# A nanobody on the strands of a gamma-butyrobetaine hydroxylase-like domain

The surface this nanobody covered was made mostly of two stretches of beta strand, where hydrophobic side chains sat among threonines and exposed arginines. It belonged to a gamma-butyrobetaine hydroxylase-like N-terminal domain-containing protein from a Planctomycetaceae bacterium. Every structure and outcome here was computed, and none came from an assay.

Target sequence: MPTVEPTQLTRLDDGALRIAWSNGEVRKYTVQELRSRCPCATCRQEAVASDAEMFPVLSVGGQEKLQIVRMTPMGNYAYAIEFSDGHNTGIYSLTLLVSLGEPDQ

Starting nanobody: QVQLVESGGGSVQAGGSLRLSCAASGNTDSINEMGWFRQGPGKEREGVASIDLRRGTTYYTDSVKGRFTISQDNAKNTIYLQMNSLKPEDTAMYFCAGNDIVIPGIINANFFQYWGRGTQVTVSS

A model of the two together, with the target as the first chain:
Amino acid sequence: MPTVEPTQLTRLDDGALRIAWSNGEVRKYTVQELRSRCPCATCRQEAVASDAEMFPVLSVGGQEKLQIVRMTPMGNYAYAIEFSDGHNTGIYSLTLLVSLGEPDQ
Amino acid sequence: QVQLVESGGGSVQAGGSLRLSCAASGNTDSINEMGWFRQGPGKEREGVASIDLRRGTTYYTDSVKGRFTISQDNAKNTIYLQMNSLKPEDTAMYFCAGNDIVIPGIINANFFQYWGRGTQVTVSS
């Protein structure tokens, strides 16, 4: 089979990302999963509670839901994903994205 | 819910100009990208232009560069397509589309989730 690539990218009402893949598979990704699996060093350190506490300014009372707002193609092998808080340092390979999420009917 | 309504289509002689409008209503805060697509007789729907509503960055398919301009009016939740130097091959049903996620540089119908009903543009030679 040829390399698997996205044929649809949709943000669902609950904020999850839905990707239809060229192999016919459709997967759903929560924002929390994508943020926690961000391959950049900063996001990996956010799994450590002390590092997460270093960014309390992100919670300024009226908390807004974190959302995906931009997906920039990086060649034909990855997407840089930007979140609504401005975080955009994660480059998610297509191989990584195919391995994440749950099947969506 | 998001609703997109196109206007401004019609008939024009080759070399002429038309300006299409697309007004978005409903939950427009969720929309971060809008664009124009067209479908000619017997052809697949193709991308024409797109705009990142937050950054104002615009993208065009090669066949319309220099002739068409996409723009926005934030106060009216409206985008426009200024079509100059029109050619008979520009004849098509033109569709407005929107998306919650900006995908820069890719004007692919499968990546847009909101659609208008279309407006016909006919360019006579």
């Amino acid at each position: 089979m040829p390399t698997v690539e996205p044929t649809q990218l949709t943000r669902l009402d609950d904020g999850a990302l839905r990707i239809a893949w060229s192999n016919g598979e459709v997967r759903k990704y929560t924002v929390q999963e994508l943020r926690s699996r961000c391959p950049c060093a900063t996001c990996r350190q956010e799994a450590v509670a002390s590092d997460a506490e270093m960014f309390p300014v992100l919670s300024v009372g009226g908390q807004e839901k974190l959302q995906i707002v931009r997906m920039t193609p990086m060649g034909n092998y990855a997407y840089a994903i930007e979140f609504s808080d401005g975080h955009n340092t994660g480059i998610y390979s297509l191989t990584l994205l195919v391995s994440l999420g749950e099947p969506d009917q | 819910q998001v609703q997109l309504v196109e206007s401004g289509g019609g008939s024009v002689q080759a070399g002429g100009s038309l300006r299409l409008s697309c007004a978005a209503s409903g939950n427009t805060d969720s929309i971060n990208e809008m664009g124009w697509f067209r479908q000619g007789p017997g052809k697949e729907r193709e991308g024409v232009a797109s705009i990142d509503l937050r950054r104002g960055t615009t993208y065009y398919t090669d066949s319309v560069k220099g002739r068409f301009t996409i723009s926005q009016d934030n106060a009216k939740n409206t985008i426009y397509l200024q079509m100059n130097s029109l050619k008979p091959e520009d004849t098509a049903m033109y569709f407005c589309a929107g998306n919650d996620i900006v995908i820069p540089g890719i004007i692919n119908a499968n990546f847009f989730q909101y659609w208008g009903r279309g407006t016909q543009v006919t360019v006579s030679s």

Numbering runs sequentially along each chain, with no antibody scheme applied. In the starting model, the binder's CDR3 loop lay across the target's Thr7 to Arg11 and Ile68 to Pro73. CDR2 reached target Arg70 and Glu82, while CDR1 touched target Arg11. A script chose the edits, all in the binder, and each candidate was compared with the current lead, initially the starting nanobody.

## CDR3 and the target's arginines

Our model suggested that the first candidate, D100M/P104L, greatly hindered recognition of the target. In CDR3, Asp100 had formed a salt bridge with target Arg11, and Pro104 had rested against target Arg70 and Thr72. Methionine removes the charge and leucine frees a backbone that proline restrains. Either could have mattered, but the candidate could not be placed reliably enough to tell.

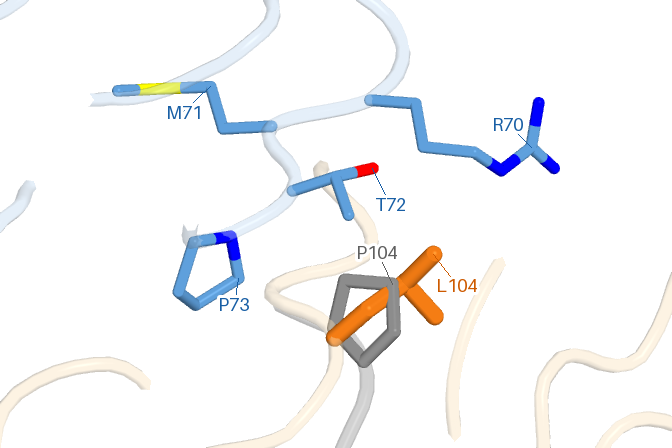
P104L beside target Arg70, Met71, Thr72 and Pro73, with the old side chain gray, the new one orange and the target's residues blue. Only one of the repeated predictions is pictured each time, with dashes for its possible hydrogen bonds; the text counts only contacts that most of the models share.

Relative to the current lead, D29Y/D100E was predicted to bind worse. Position 29 in CDR1 made no lasting contact as either residue. Glu100 kept the salt bridge to target Arg11 but no longer packed against it, and binder Ser30 lost its backbone hydrogen bond to that arginine. The looser fit may explain the loss, though neither edit could be singled out.

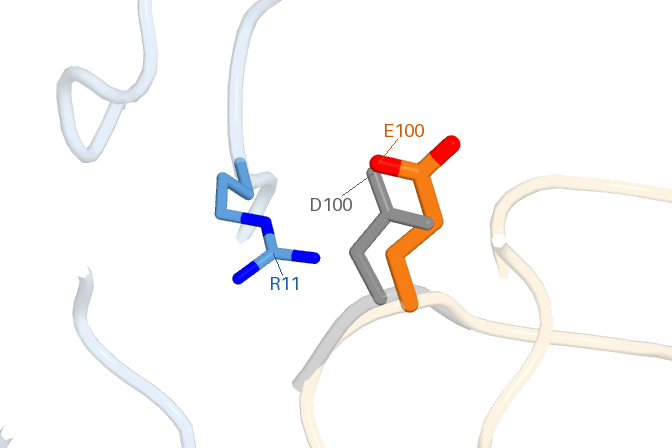
D100E next to target Arg11.

For N99K/F111M, both in CDR3, the computed verdict was a loss. Met111 covered target Thr7, Gln8 and Leu9 as phenylalanine had, while Lys99 gave up a faint contact with Leu9. Binder Gln113 gained a hydrogen bond to the Leu9 backbone, but Asp100 lost its salt bridge, perhaps because the new positive charge competed for it.

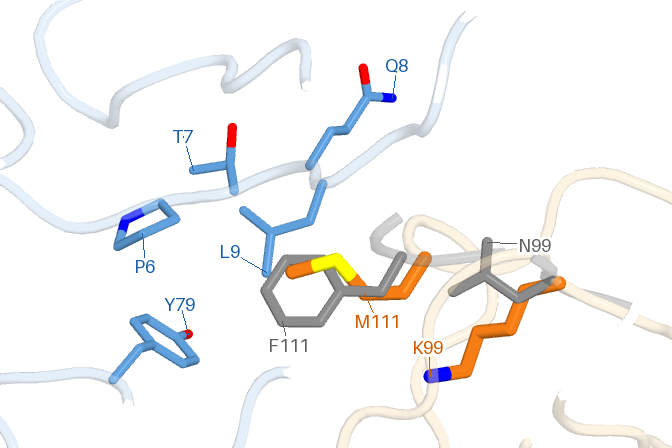
F111M and N99K with target Pro6 through Leu9 and Tyr79.

V102F/P104Y behaved in the model as a severely compromised binder. The backbone of binder Val102 had hydrogen bonded to the backbones of target Val69 and Met71, as neighboring beta strands do, with its side chain against Arg70. No dependable placement emerged, and two aromatic rings may simply have been too bulky for so close an approach.

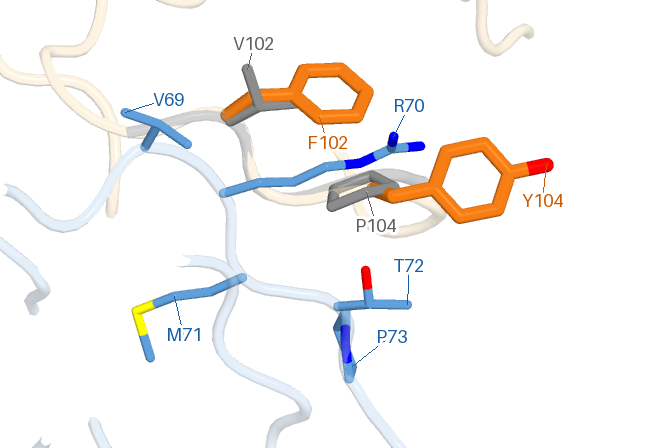
V102F and P104Y along target Val69 through Pro73.

Incorporating D100N/V102H was predicted to reduce affinity sharply, again leaving the binding geometry uncertain. Asparagine has the shape of aspartate without the charge that attracted target Arg11. Histidine put a polar ring in place of valine, whose branched side chain favors a strand conformation.

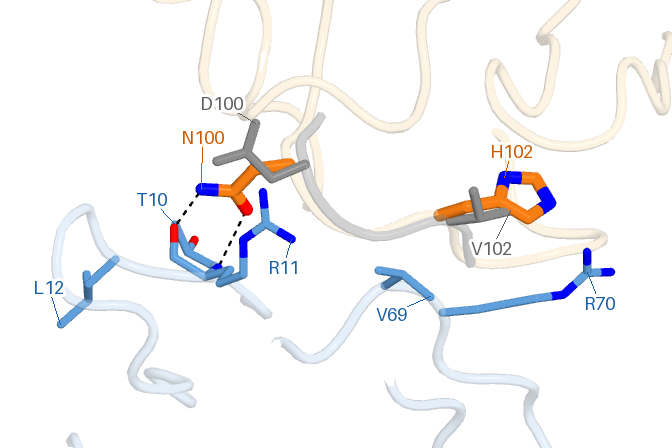
V102H and D100N near target Thr10, Arg11, Val69 and Arg70.

Engineered into the current lead, R55F/I101V greatly loosened predicted binding. Arg55 in CDR2 had lain against target Arg70, despite their like charges, and formed a salt bridge with target Glu82 that phenylalanine cannot make. Valine shortened Ile101, which had packed among target Arg11, Ile68, Arg70 and Met71. The new contacts could not be established.

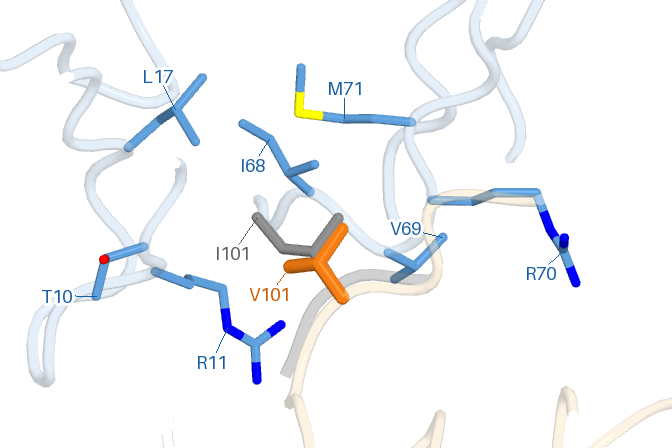
I101V among target Arg11, Leu17 and Ile68 through Met71.

## The flanks of the interface

The model suggested that R54I/F111Y hindered recognition. Position 54 in CDR2 only traded a glancing contact with target Val69 for one with Arg70. Tyr111 stayed on target Gln8 and Leu9 but left Thr7, and the salt bridge from binder Asp100 disappeared. The added hydroxyl may have shifted the ring and its loop.

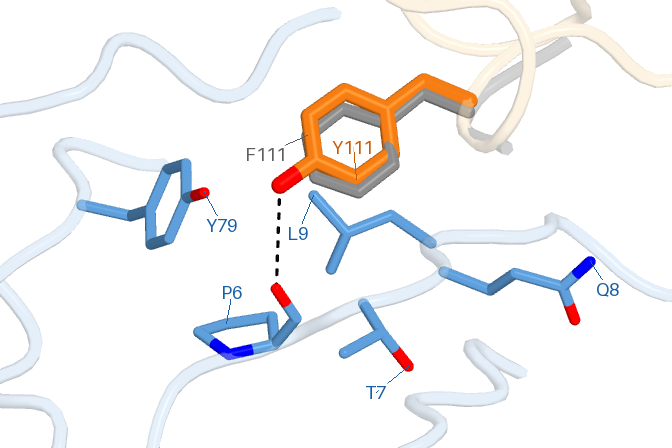
F111Y beside target Pro6 through Leu9 and Tyr79.

Compared with the current lead, P104L/I106V was expected to bind far worse. Binder Pro104 and Ile106 had together covered target Arg70, Thr72 and Pro73, and their replacements yielded no trustworthy model of the complex. Every candidate lacking the proline had now fared badly, though always with a second edit.

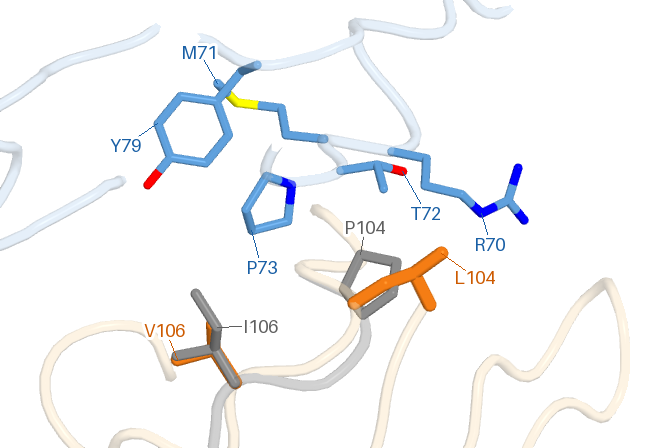
P104L and I106V against target Arg70 through Pro73 and Tyr79.

The computed verdict on N32L/I106V was a gain, and both edits were carried forward as the current lead. In CDR1, Asn32 had only grazed target Arg11 and Val69, whereas Leu32 packed against Val69, a plausible benefit of pairing two hydrophobic side chains. Val106 still covered target Pro73, which pointed to P104L as the likelier problem in the previous candidate. The gain came even though binder Ser30 lost its hydrogen bond, Asp100 its salt bridge and Ile101 its contact with target Ile68.

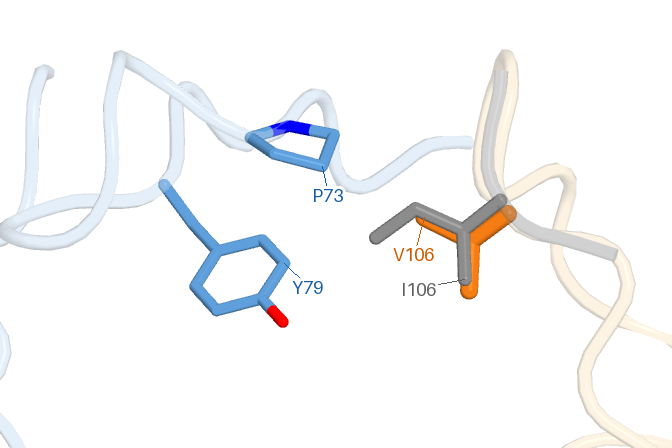
I106V near target Pro73 and Tyr79.

L32F/D52E behaved as a weaker binder in the prediction. Phe32 still packed on target Val69, and Glu52 in CDR2 preserved the salt bridge that aspartate had made with target Arg70. Binder Ser30 even regained its hydrogen bond to target Arg11. Both side chains had grown, but the contacts did not explain the loss.

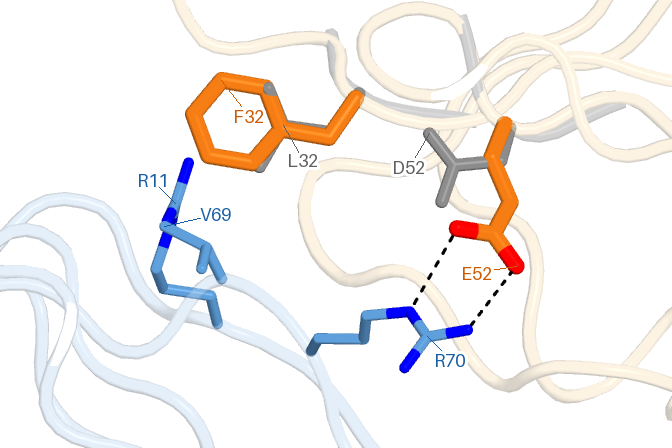
L32F and D52E with target Arg11, Val69 and Arg70.

## The paired strand and its neighbors

Introducing V102D/P104Y was expected to cut affinity steeply. An aspartate near target Arg70 might look attractive, but it is a poor strand former, and binder position 102 had been pairing with the target's backbone. Pro104 was also gone, and the model settled on no convincing arrangement.

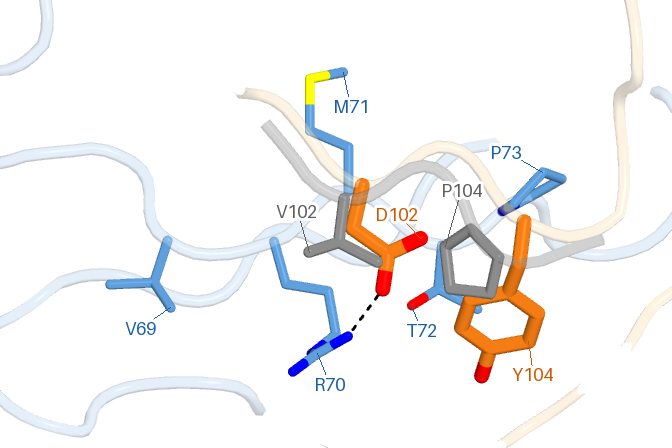
V102D and P104Y along target Val69 through Pro73.

Built into the current lead, R55W/I101V loosened modelled binding. Val101 kept the isoleucine's contacts with target Arg11, Arg70 and Met71, and added Ile68. Trp55, however, only brushed target Arg70 and could not replace the salt bridge to Glu82. That made the missing arginine the likelier cause, consistent with the earlier R55F candidate, although both also carried I101V.

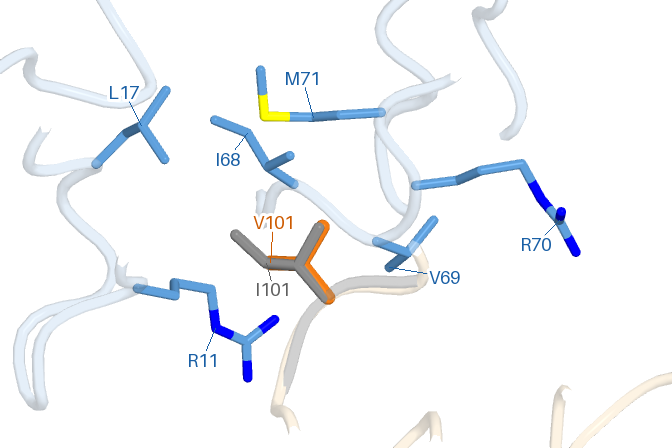
I101V among target Arg11, Leu17 and Ile68 through Met71.

Our model indicated that V102A/N110D severely hindered recognition. Ala102 retained the backbone hydrogen bonds to target Val69 and Met71 but no longer packed on Arg70. Farther along CDR3, Asp110 skimmed target Thr7 and Gln8, losing the asparagine's faint contact with Leu9. Backbone pairing alone appeared insufficient, though the new charge may have contributed to the loss.

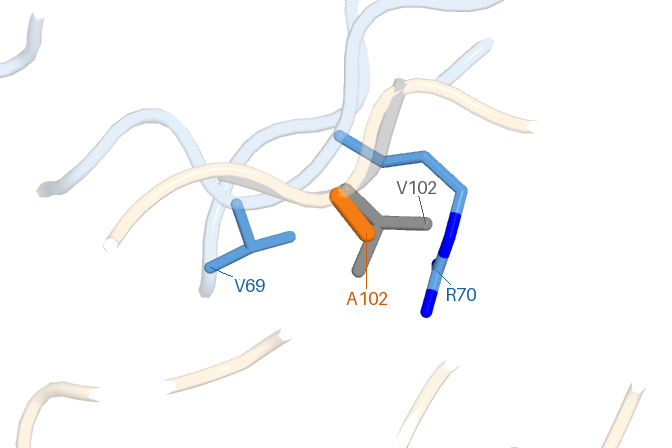
V102A beside target Val69 and Arg70.

Against the current lead, F111Y/Q113E was predicted to bind much worse. Tyr111 once more lost contact with target Thr7. Glu113 stayed on target Thr10 but lost the hydrogen bond that glutamine made to the Arg11 backbone in the lead. Glutamate lacks the amide's donor group, which may explain that change.

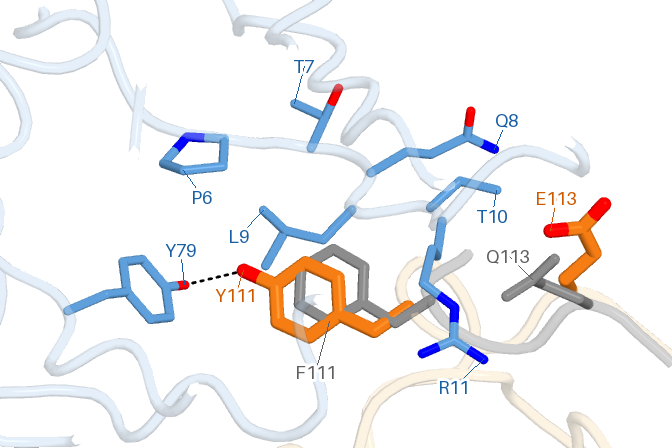
F111Y and Q113E along target Pro6 through Arg11, with Tyr79.

For V102L/P104A, the predicted verdict was a heavy loss, with no reliable placement on the target. These were mild substitutions at the two binder residues resting on target Arg70. The result suggested that hydrophobicity was not enough, and that valine's branching, proline's rigidity or both helped shape the loop.

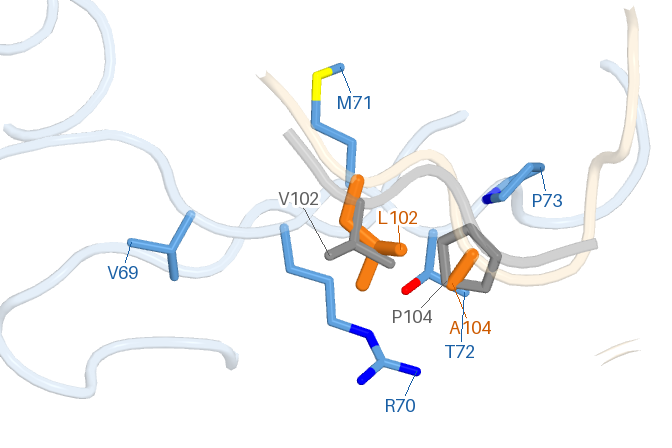
P104A and V102L against target Val69 through Pro73.

## Around target Arg11 and Leu9

D100E/N108K behaved in the model as an improved binder, and became the current lead with both edits retained. Glu100 kept the aspartate's packing and backbone hydrogen bond to target Arg11 and restored the salt bridge, plausibly through its longer reach. Position 108 in CDR3 had no persistent target contact before or after. Binder Phe111 lost contact with target Leu9, and Gln113 lost its hydrogen bond. Since D100E had accompanied a loss earlier, its value may have depended on the surrounding edits, and an indirect effect of Lys108 remained possible.

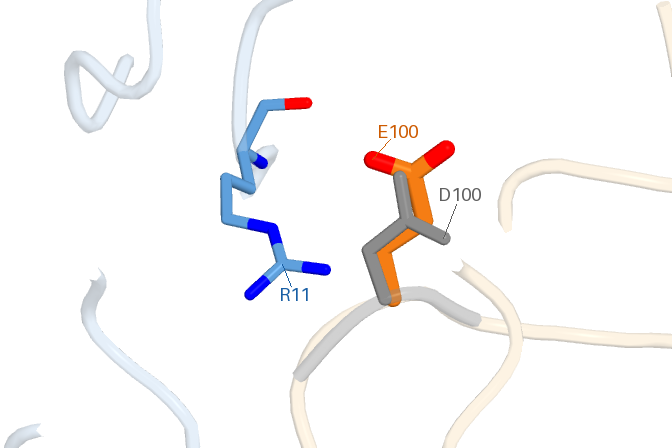
D100E next to target Arg11.

Incorporating I101M/I103W was predicted to lower affinity greatly. Binder Ile101 had fitted against target Arg11, Arg70 and Met71, and Ile103 between target Leu9 and Pro73. A flexible methionine and a large tryptophan may have fitted these spaces poorly, but the complex was too uncertain to show it.

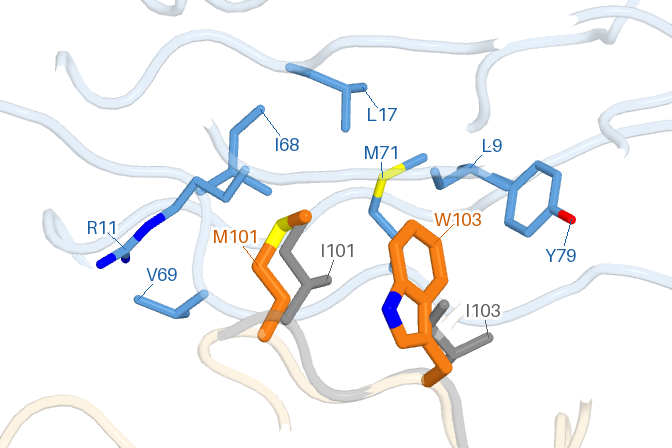
I101M and I103W near target Leu9, Arg11, Ile68, Met71 and Tyr79.

Engineered into the current lead, I101F/I103F markedly loosened computed binding. Phe101 left target Arg70 and Met71 and instead touched Leu9, Thr10, Arg11, Leu17 and Ile68. Phe103 kept target Leu9 but exchanged Pro73 for Met71 and Tyr79. The rings found new neighbors, apparently at the cost of the fit that the isoleucines had provided.

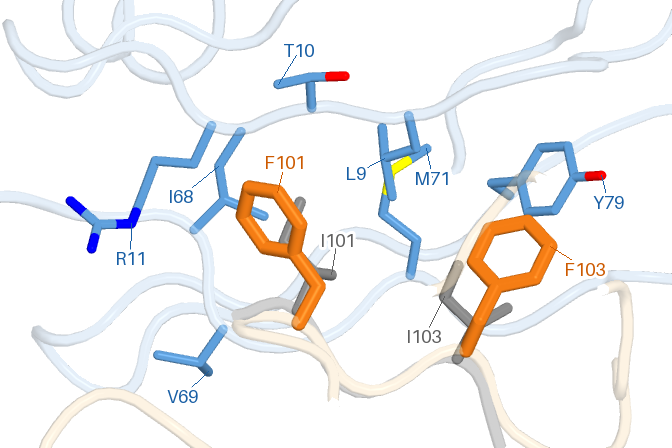
I101F and I103F among target Leu9 through Arg11, Ile68, Met71 and Tyr79.

## The whole interface

The best design overall carried N32L/D100E/I106V/N108K. It was predicted to bind far better than the starting nanobody, with moderate confidence in its modelled interface.

Final nanobody: QVQLVESGGGSVQAGGSLRLSCAASGNTDSILEMGWFRQGPGKEREGVASIDLRRGTTYYTDSVKGRFTISQDNAKNTIYLQMNSLKPEDTAMYFCAGNEIVIPGVIKANFFQYWGRGTQVTVSS

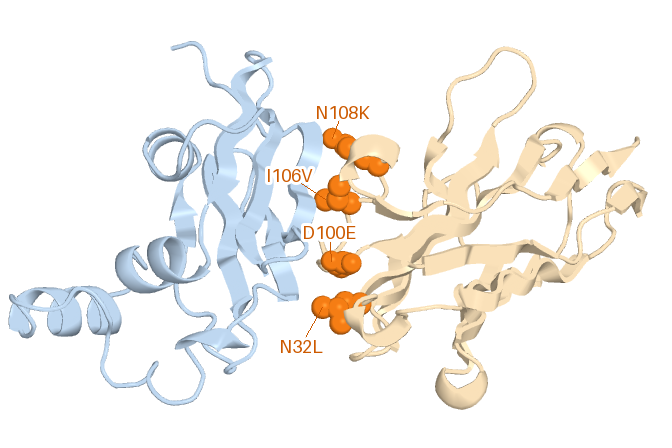
The whole final complex, with the target pale blue, the binder pale orange and the side chains that differ from the start shown as orange spheres.

Because edits always came in pairs, the preferences at individual positions are inferences. The predictions favored a compact, hydrophobic CDR3 core, with binder Val102 paired to the backbone of target Val69 and Met71, Ile101 and Ile103 packed on either side, and Pro104 against target Arg70 and Thr72. Around that core they favored Leu32 on target Val69 and Phe111 on target Pro6, Thr7 and Gln8, while valine sufficed at 106 to cover target Pro73.

They also favored matching the target's charges, with an acidic residue at binder position 100 for Arg11, Asp52 for Arg70 and Arg55 for Glu82. The changes to avoid, on these predictions, were replacing Val102 or Pro104, putting aromatic bulk at 101 and 103, removing the charge at 55 or 100, and introducing tyrosine at 111.